# An antibody Fv against Cmr5

The target is bacterial Cmr5, a subunit of type III-B CRISPR complexes. The site is mostly helical, combining a hydrophobic patch at Tyr18 and Phe126 with charged residues such as Glu22, Arg26 and Glu86.

Target: MSLTTRNKLEQGRAAMAYRYAEEGARLSKKKEYKSYVKKMPMMIKVNGLGAAVAFAFSKGAKNGEPSKDTPWGLIYHQLAEWVSTEKQLVSLGQKSFANALTELDSAQYRAVTNEVLALLNWMRRFSEGLIEGESEDI

Starting Fv: VH: QVQLVQSGAEVKKPGSSVKVSCKAFGGSFNNLIFSWVRQAPGQGLEWMGRIIAYNGHTNYAQKFQGRVTLIADKSTNTAYMELSSLRSEDTAVYYCAGLIFEEEGILTTIWGQGTMVTVSS VL: DIQMTQSPSSLSASVGDRVTITCRASQGISKLLAWYQQKPEKAPKSLIYAASNLQSGVPSRFSGSGSGTDFTLTISSLQPEDFATYYCQQSFSKPSTFGGGTKVEIK

Here is the predicted structure of the unmutated complex.
């Protein structure tokens, strides 16, 4: 496999991550969005993808559902869209994204984890460029 | 190293349609976001819409909603802009512009050479 | 729609002068602003993305600053090849919109 083939396997990831970072930059709490995109890779590496996504679900919820108007809720929805709709690595059906992750086998779970980490790396880079300042929020 | 080459000038009658092509060379087509921008003679730049080559998702300026169609053809590495129900005020140079994402996270915008579309009876 | 107001609409300056062009958005657009240079009968050329990031191959005499509503393009030492019209563009809200342009003429 050539380096050109490997670069092409990242097809669409950078463009969609840029789109996601633009959406984050439009939030009133854009500084929090930037901070959370930077923190989430470590949360995934330490606690696992499922725990990190459940945390985003909980912190981003309005009326019991993740809201695109909140930083964590937006990130939750962006990750769900990427891995289910765009990459088709996860089938949601009637399940929430958080719930669908609990049904993956080990190989699927690792593939989704690696893809989410790759996407978040691009989202972090673009959020740094598009969003001024830092948040102290936890 | 990525280059965008547009189709040649066109003369059209009112009420007809035009389809301008924008072929990408030297890069990954799926990593491009194409914007279409026009410039009437002596005027400034006007954004028409954009398309994400990877998934075909489009956003159109409301002014052109219903008349413009953007297409990304992965098999030929070509983006298209089709504008229907042409009027004399659609006379302009039409540009495609590609947003490219480099390995280091650097953003690069490249422009096609422009396509003159003249609408006259 | 977000209106982008550029000023001045035109200016004349001498080679070596510092030139400043401003762009004001009708509402906050964070850093989602780009600057372009266009010479007569040529396609635009991208100069700055995300308010302050210089495009590859653009001379270091060009710089951008600003966030929110007020943005500035600066040419630190004007060169003969900098004759052009300069445009800002916001990508914060659909439709994306351009400023009216600033024509830079050399005295």

All structures and binding effects here are computed, and none has been tested experimentally. Numbering is sequential along each chain. Antibody residues are marked heavy or light, and unmarked residues are the target's.

## Loops around the target helices

Round 1 combines heavy Asn55Trp and heavy Phe101Tyr. The asparagine hydrogen-bonds to Glu86, while the phenylalanine rests against Ala14, Ala15, Tyr18 and Phe126. Predicted binding is much weaker, with no reliable placement. Added bulk at Glu86 or a buried hydroxyl could be responsible.

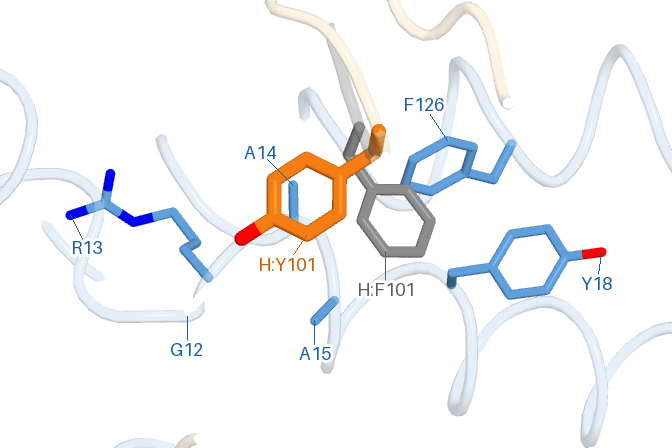
Heavy Phe101Tyr near Ala14, Ala15, Tyr18 and Phe126, with the old side chain gray, the new one orange and the target's residues blue. Dashes in these pictures mark polar contacts in a single prediction; the text goes by what most predictions agree on, which may be fewer bonds.

Round 2 tries heavy Ile33Tyr and light Leu32Ile, where the old residues touch Ala15 and Glu22 respectively. The pair is predicted to destabilize the complex severely. The pose is uncertain, but tyrosine may be too large beside Ala15.

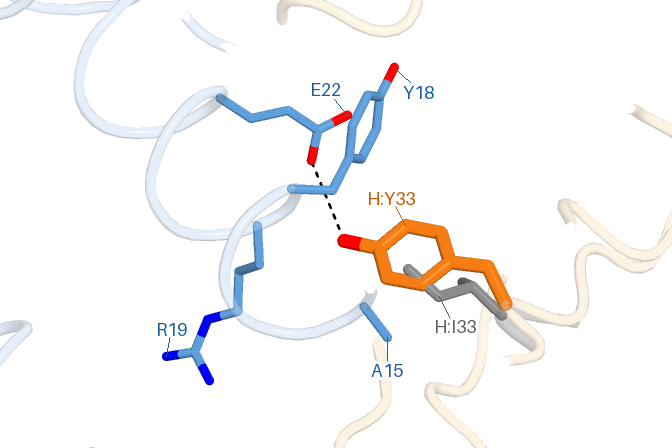
Heavy Ile33Tyr with Ala15, Tyr18, Arg19 and Glu22.

In round 3, heavy Leu99Ile alters a contact with Tyr18, light Leu32Arg one with Glu22, and light Ser91Asn a residue whose backbone bonds to Arg26. The set is computed to be very unfavorable. Without a trustworthy model, the cause stays open.

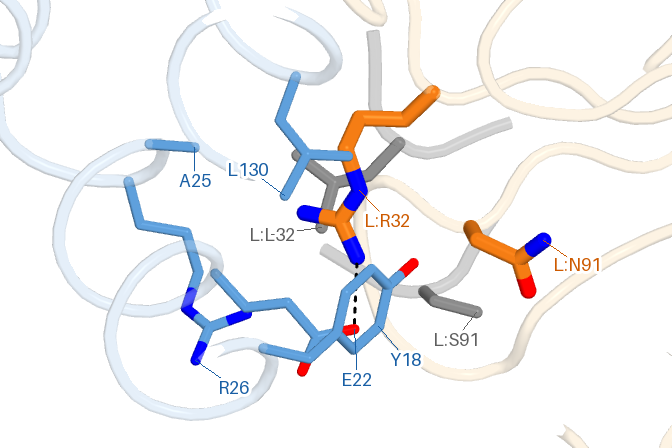
Light Leu32Arg and light Ser91Asn near Glu22, Ala25 and Arg26.

Round 4 brings heavy Ile52Val, heavy Tyr54Gln, light Lys31Ser and light Ser91Glu. The isoleucine touches Met16, the lysine Leu130 and Glu132, and the serine Arg26. The tyrosine lies against Gln11, Gly12, Met16, Trp82 and Glu86, bonding to the Glu86 backbone. Predicted binding falls sharply, and no convincing pose emerges. Losing the ring's broad coverage plausibly contributes.

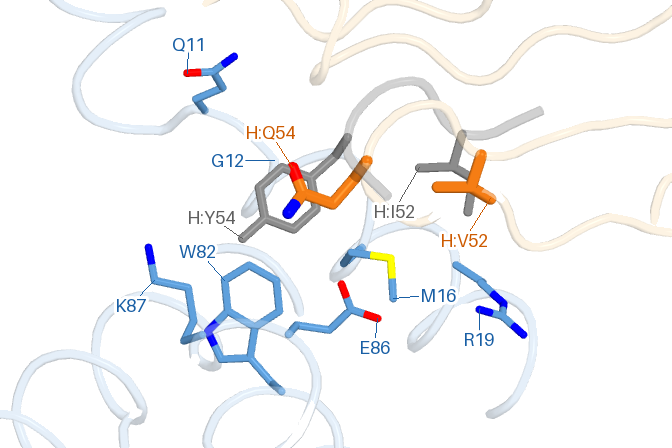
Heavy Tyr54Gln and heavy Ile52Val near Gln11, Met16, Trp82 and Glu86.

Round 5 makes heavy Phe101Leu at the hydrophobic patch, light Leu32Val beside Glu22, and light Asn53Ser at a position without steady contact. These are predicted to destabilize the complex greatly. The model is unreliable, though smaller side chains may leave gaps.

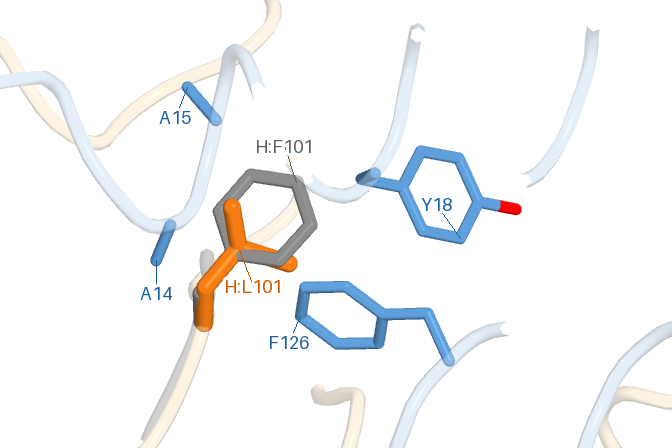
Heavy Phe101Leu with Ala14, Ala15, Tyr18 and Phe126.

Round 6 changes the Glu86 partner with heavy Asn55Asp and a Tyr18 partner with heavy Leu99Gly, adding light Ser93Thr where serine grazes Arg26. Predicted binding is far weaker, and the Fv cannot be placed with confidence. Aspartate lacks the amide's hydrogen-bond donor and could repel Glu86.

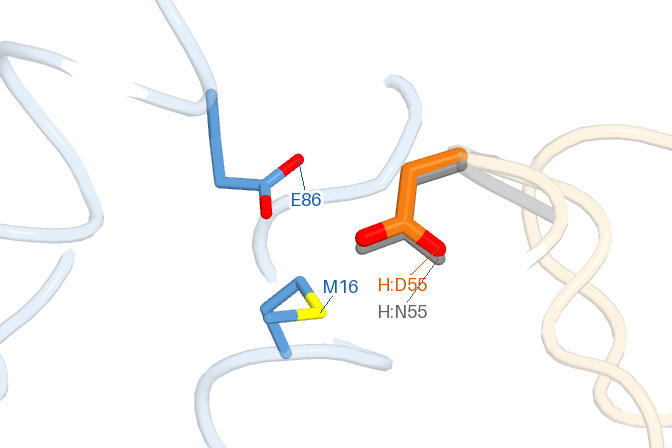
Heavy Asn55Asp near Met16 and Glu86, overlaid on the earlier design's pose.

Round 7 joins heavy Asn31Arg, heavy Phe101Asn and light Ser30Lys. The asparagine bonds to the Gly12 backbone, the phenylalanine covers the hydrophobic patch, and the serine bonds to Glu132 and the Leu130 backbone. The combination is computed to be highly unfavorable, leaving the pose unresolved. A small amide probably suits the patch poorly, and long side chains may not fit close to the target's backbone.

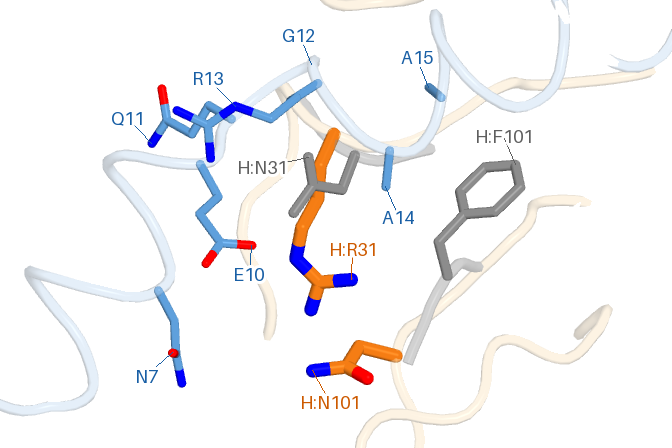
Heavy Asn31Arg and heavy Phe101Asn near Gln11, Gly12 and Ala15, overlaid on the earlier design's pose.

## The Gln11 and Glu86 side and nearby loops

Round 8 tests heavy Asn30Leu, heavy Arg50Tyr and heavy Tyr54Gly. The old residues supply, respectively, a hydrogen bond to Gln11, a salt bridge to Glu22 and the ring against Met16 and Trp82. Predicted binding is weaker. The leucine merely touches Gln11, the new tyrosine meets Arg19, and the glycine holds no contact. Heavy His57 gains a bond to Glu86, but heavy Leu99 leaves Tyr18, and the losses apparently outweigh the gains.

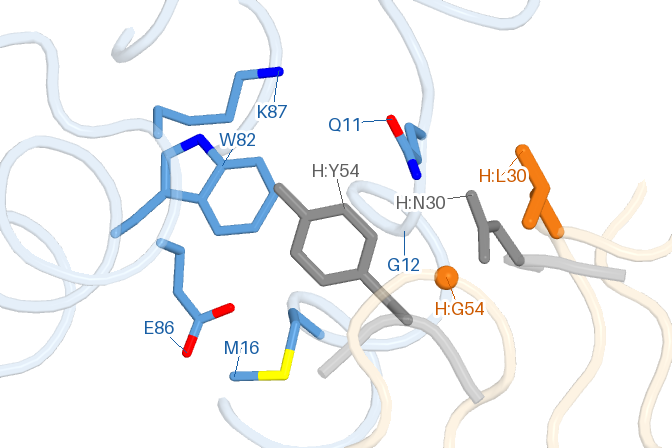
Heavy Tyr54Gly and heavy Asn30Leu near Gln11, Met16, Trp82 and Glu86.

Round 9 revisits that ring with heavy Tyr54Asn, alongside heavy Glu103Asp, where glutamate brushes Trp122 and Arg125, and heavy Leu107Lys, where leucine contacts Tyr18 and Phe126. The trio is predicted to destabilize the complex strongly. No dependable pose results, perhaps because polar groups now face hydrophobic surfaces.

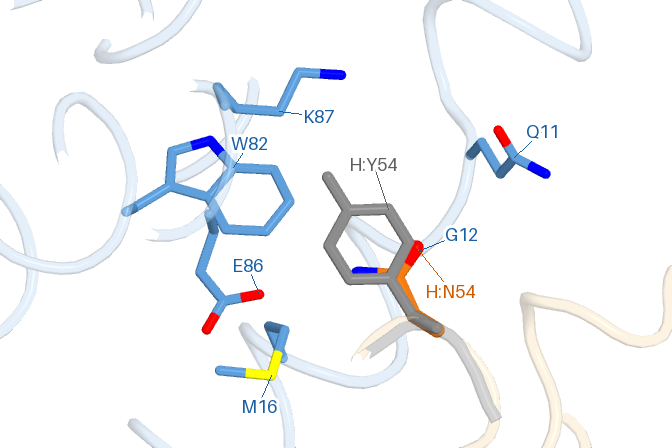
Heavy Tyr54Asn with Gln11, Met16, Trp82 and Glu86.

Round 10 introduces heavy Asn31Lys, heavy Gly105Glu and light Asn53Asp. The heavy asparagine bonds to Gly12, the glycine skims Trp122, Arg125 and Phe126, and the light asparagine has no regular partner. Predicted binding is much weaker and the placement doubtful. Like arginine earlier, lysine may be too long beside Gly12.

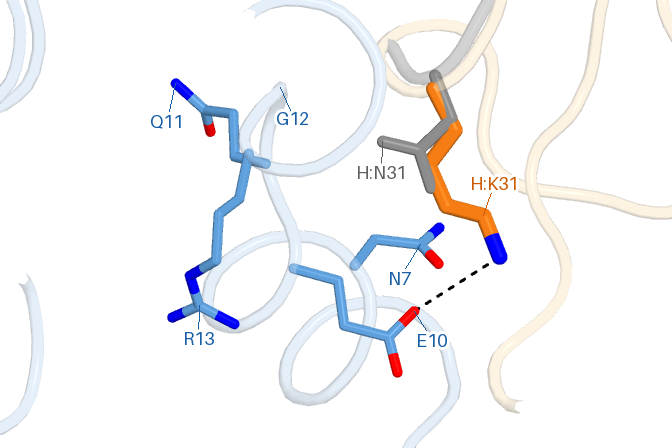
Heavy Asn31Lys near Gln11, Gly12 and Arg13.

## The rim of the interface

Round 11 comprises heavy Ser28Asn, heavy Leu32Tyr, heavy Ala53Pro and light Phe92Asn. The serine grazes Gln11, the leucine and alanine lack steady contacts, and the phenylalanine lies against Arg26 and bonds to it through its backbone. The result is computed to be unfavorable. Light Asn92 keeps those interactions, while the heavy replacements touch little. Light Ser30 shifts its bond from the Leu130 backbone to that of Ala25, and light Leu32 gains Ala25 and Arg26. These contacts do not explain the decline.

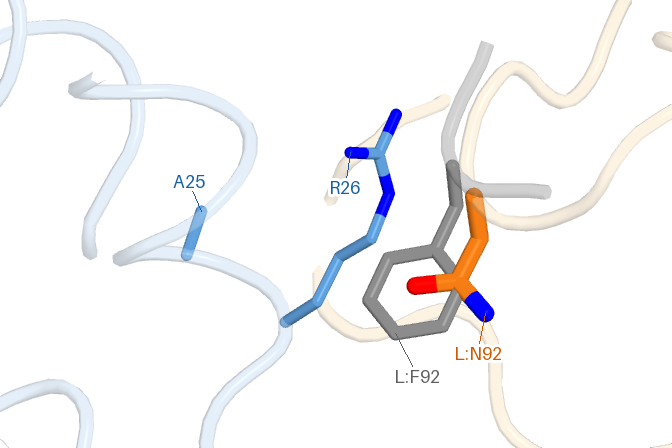
Light Phe92Asn with Ala25 and Arg26.

Round 12 pairs heavy Ser28Asn, at the edge by Gln11, with heavy Gly105Leu, near Trp122, Arg125 and Phe126. Predicted binding is stronger, and this replaces the starting Fv as the best design so far. Heavy Asn28 now packs against Asn7 and bonds to its backbone. The leucine has no steady contact, but heavy Ile106 settles onto Trp122 and Phe126, suggesting a repositioned loop. Since heavy Asn28 lacked its bond in round 11, any benefit seems to depend on context.

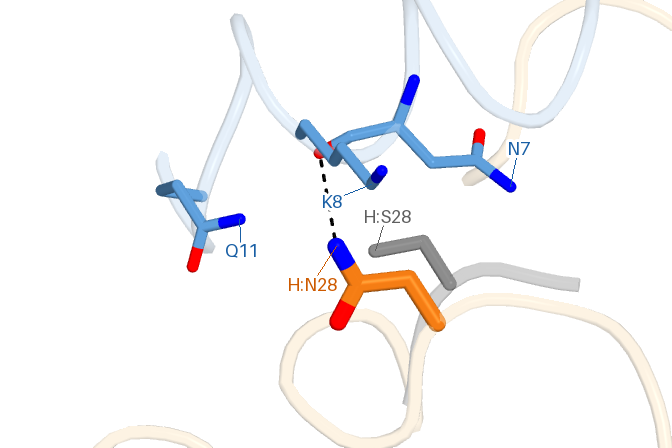
Heavy Ser28Asn with Asn7, Lys8 and Gln11.

Round 13 adds heavy Glu102Ser, light Lys31Arg and light Lys94Thr. The glutamate brushes Asn7, and light Lys94 has no stable contact. Light Lys31 now bonds to the Gly129 backbone and touches Leu130 and Glu132. The replacements are predicted to stabilize the complex and are carried forward. Arginine retains those contacts and adds a backbone-to-backbone bond with Leu130, possibly securing this edge, while light Ser30 switches from Leu130 to Ala25. The new serine only grazes Trp122, and the threonine stays free. Heavy Leu105 meets Trp122 and Arg125 as heavy Ile106 loses its contacts.

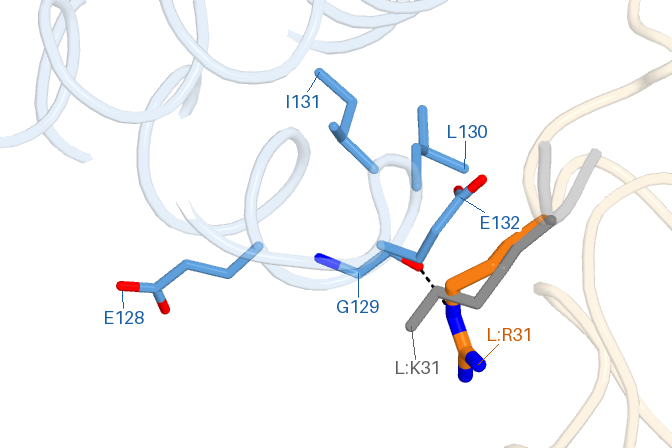
Light Lys31Arg with Gly129, Leu130 and Glu132.

## Around Tyr18 and Arg26

Round 14 applies heavy Asn59Tyr, heavy Leu99Lys, light Ser30Gly and light Phe92Leu. The asparagine has no steady partner, the leucine touches Tyr18, the serine bonds to Lys30 and the Ala25 backbone, and the phenylalanine lies against Arg26. Predicted binding is far weaker than for the best design so far, with no credible pose. Removing the serine hydroxyl and the aromatic ring may loosen the light chain's hold.

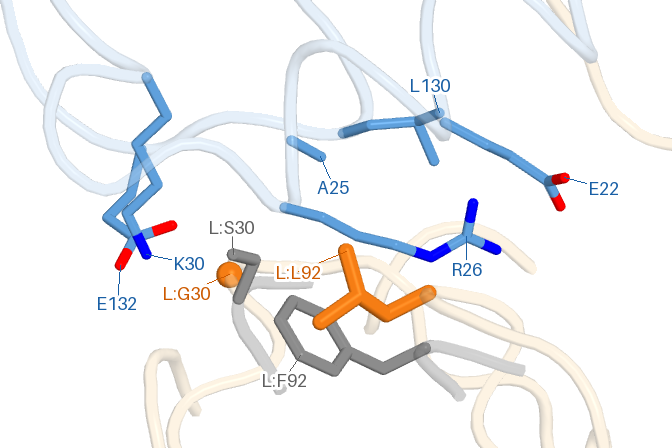
Light Phe92Leu and light Ser30Gly near Ala25, Arg26 and Lys30, overlaid on the earlier design's pose.

Round 15 combines heavy His57Tyr, heavy Leu99Lys, heavy Leu107Ile and heavy Thr109Gln. The histidine skims Glu81 and Glu86, both leucines touch Tyr18, heavy Leu107 also meets Phe126, and the threonine is free. The set is computed to be favorable and is kept. The tyrosine packs against Arg19, a plausible gain since rings pair well with arginine. Lysine and isoleucine preserve the leucines' contacts, so lysine alone is unlikely to explain round 14. The glutamine stays free, and heavy Ile106 regains Phe126 as heavy Leu105 disengages.

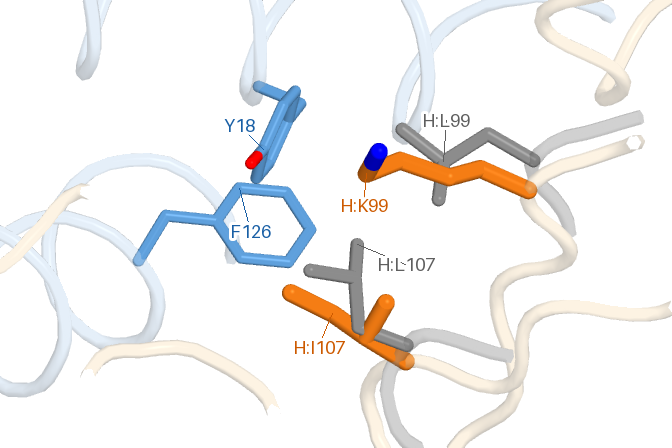
Heavy Leu107Ile and heavy Leu99Lys with Tyr18 and Phe126.

## The complex as a whole

The best design overall carries the replacements from rounds 12, 13 and 15. Its predicted binding is much stronger than the starting Fv's, and its interface is confidently modeled. Here heavy Glu103 packs against Trp122 and forms a salt bridge with Arg125, while the bond to Asn7 no longer appears.

Final Fv: VH: QVQLVQSGAEVKKPGSSVKVSCKAFGGNFNNLIFSWVRQAPGQGLEWMGRIIAYNGYTNYAQKFQGRVTLIADKSTNTAYMELSSLRSEDTAVYYCAGKIFSEELIITQIWGQGTMVTVSS VL: DIQMTQSPSSLSASVGDRVTITCRASQGISRLLAWYQQKPEKAPKSLIYAASNLQSGVPSRFSGSGSGTDFTLTISSLQPEDFATYYCQQSFSTPSTFGGGTKVEIK

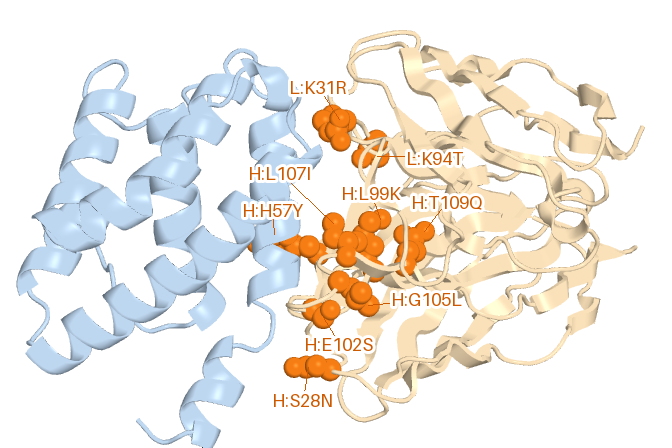
The whole final complex, with the target pale blue, the Fv pale orange and side chains differing from the start as orange spheres.

## What Cmr5 wants from a binder

Because replacements always came in groups, individual preferences remain inferences. The predictions favor aromatic rings at heavy Tyr54, against Met16 and Trp82, and heavy Phe101, against Tyr18 and Phe126. Aliphatic side chains at heavy 106 and 107 extend that packing, and heavy 99 accepts leucine or lysine beside Tyr18.

Around this core, they favor asparagines at heavy 30, 31 and 55 for Gln11, Gly12 and Glu86, and complementary charges at heavy Arg50 and heavy Glu103 for Glu22 and Arg125. Heavy Tyr57 and light Phe92 cover target arginines, while light Ser30, light Arg31 and light Leu32 hold the edge around Ala25 and Leu130.

They argue against shrinking the core rings or adding polarity to the hydrophobic patch, crowding Gly12 or Ala15, placing an acid opposite Glu86, and giving up the hydroxyl of light Ser30.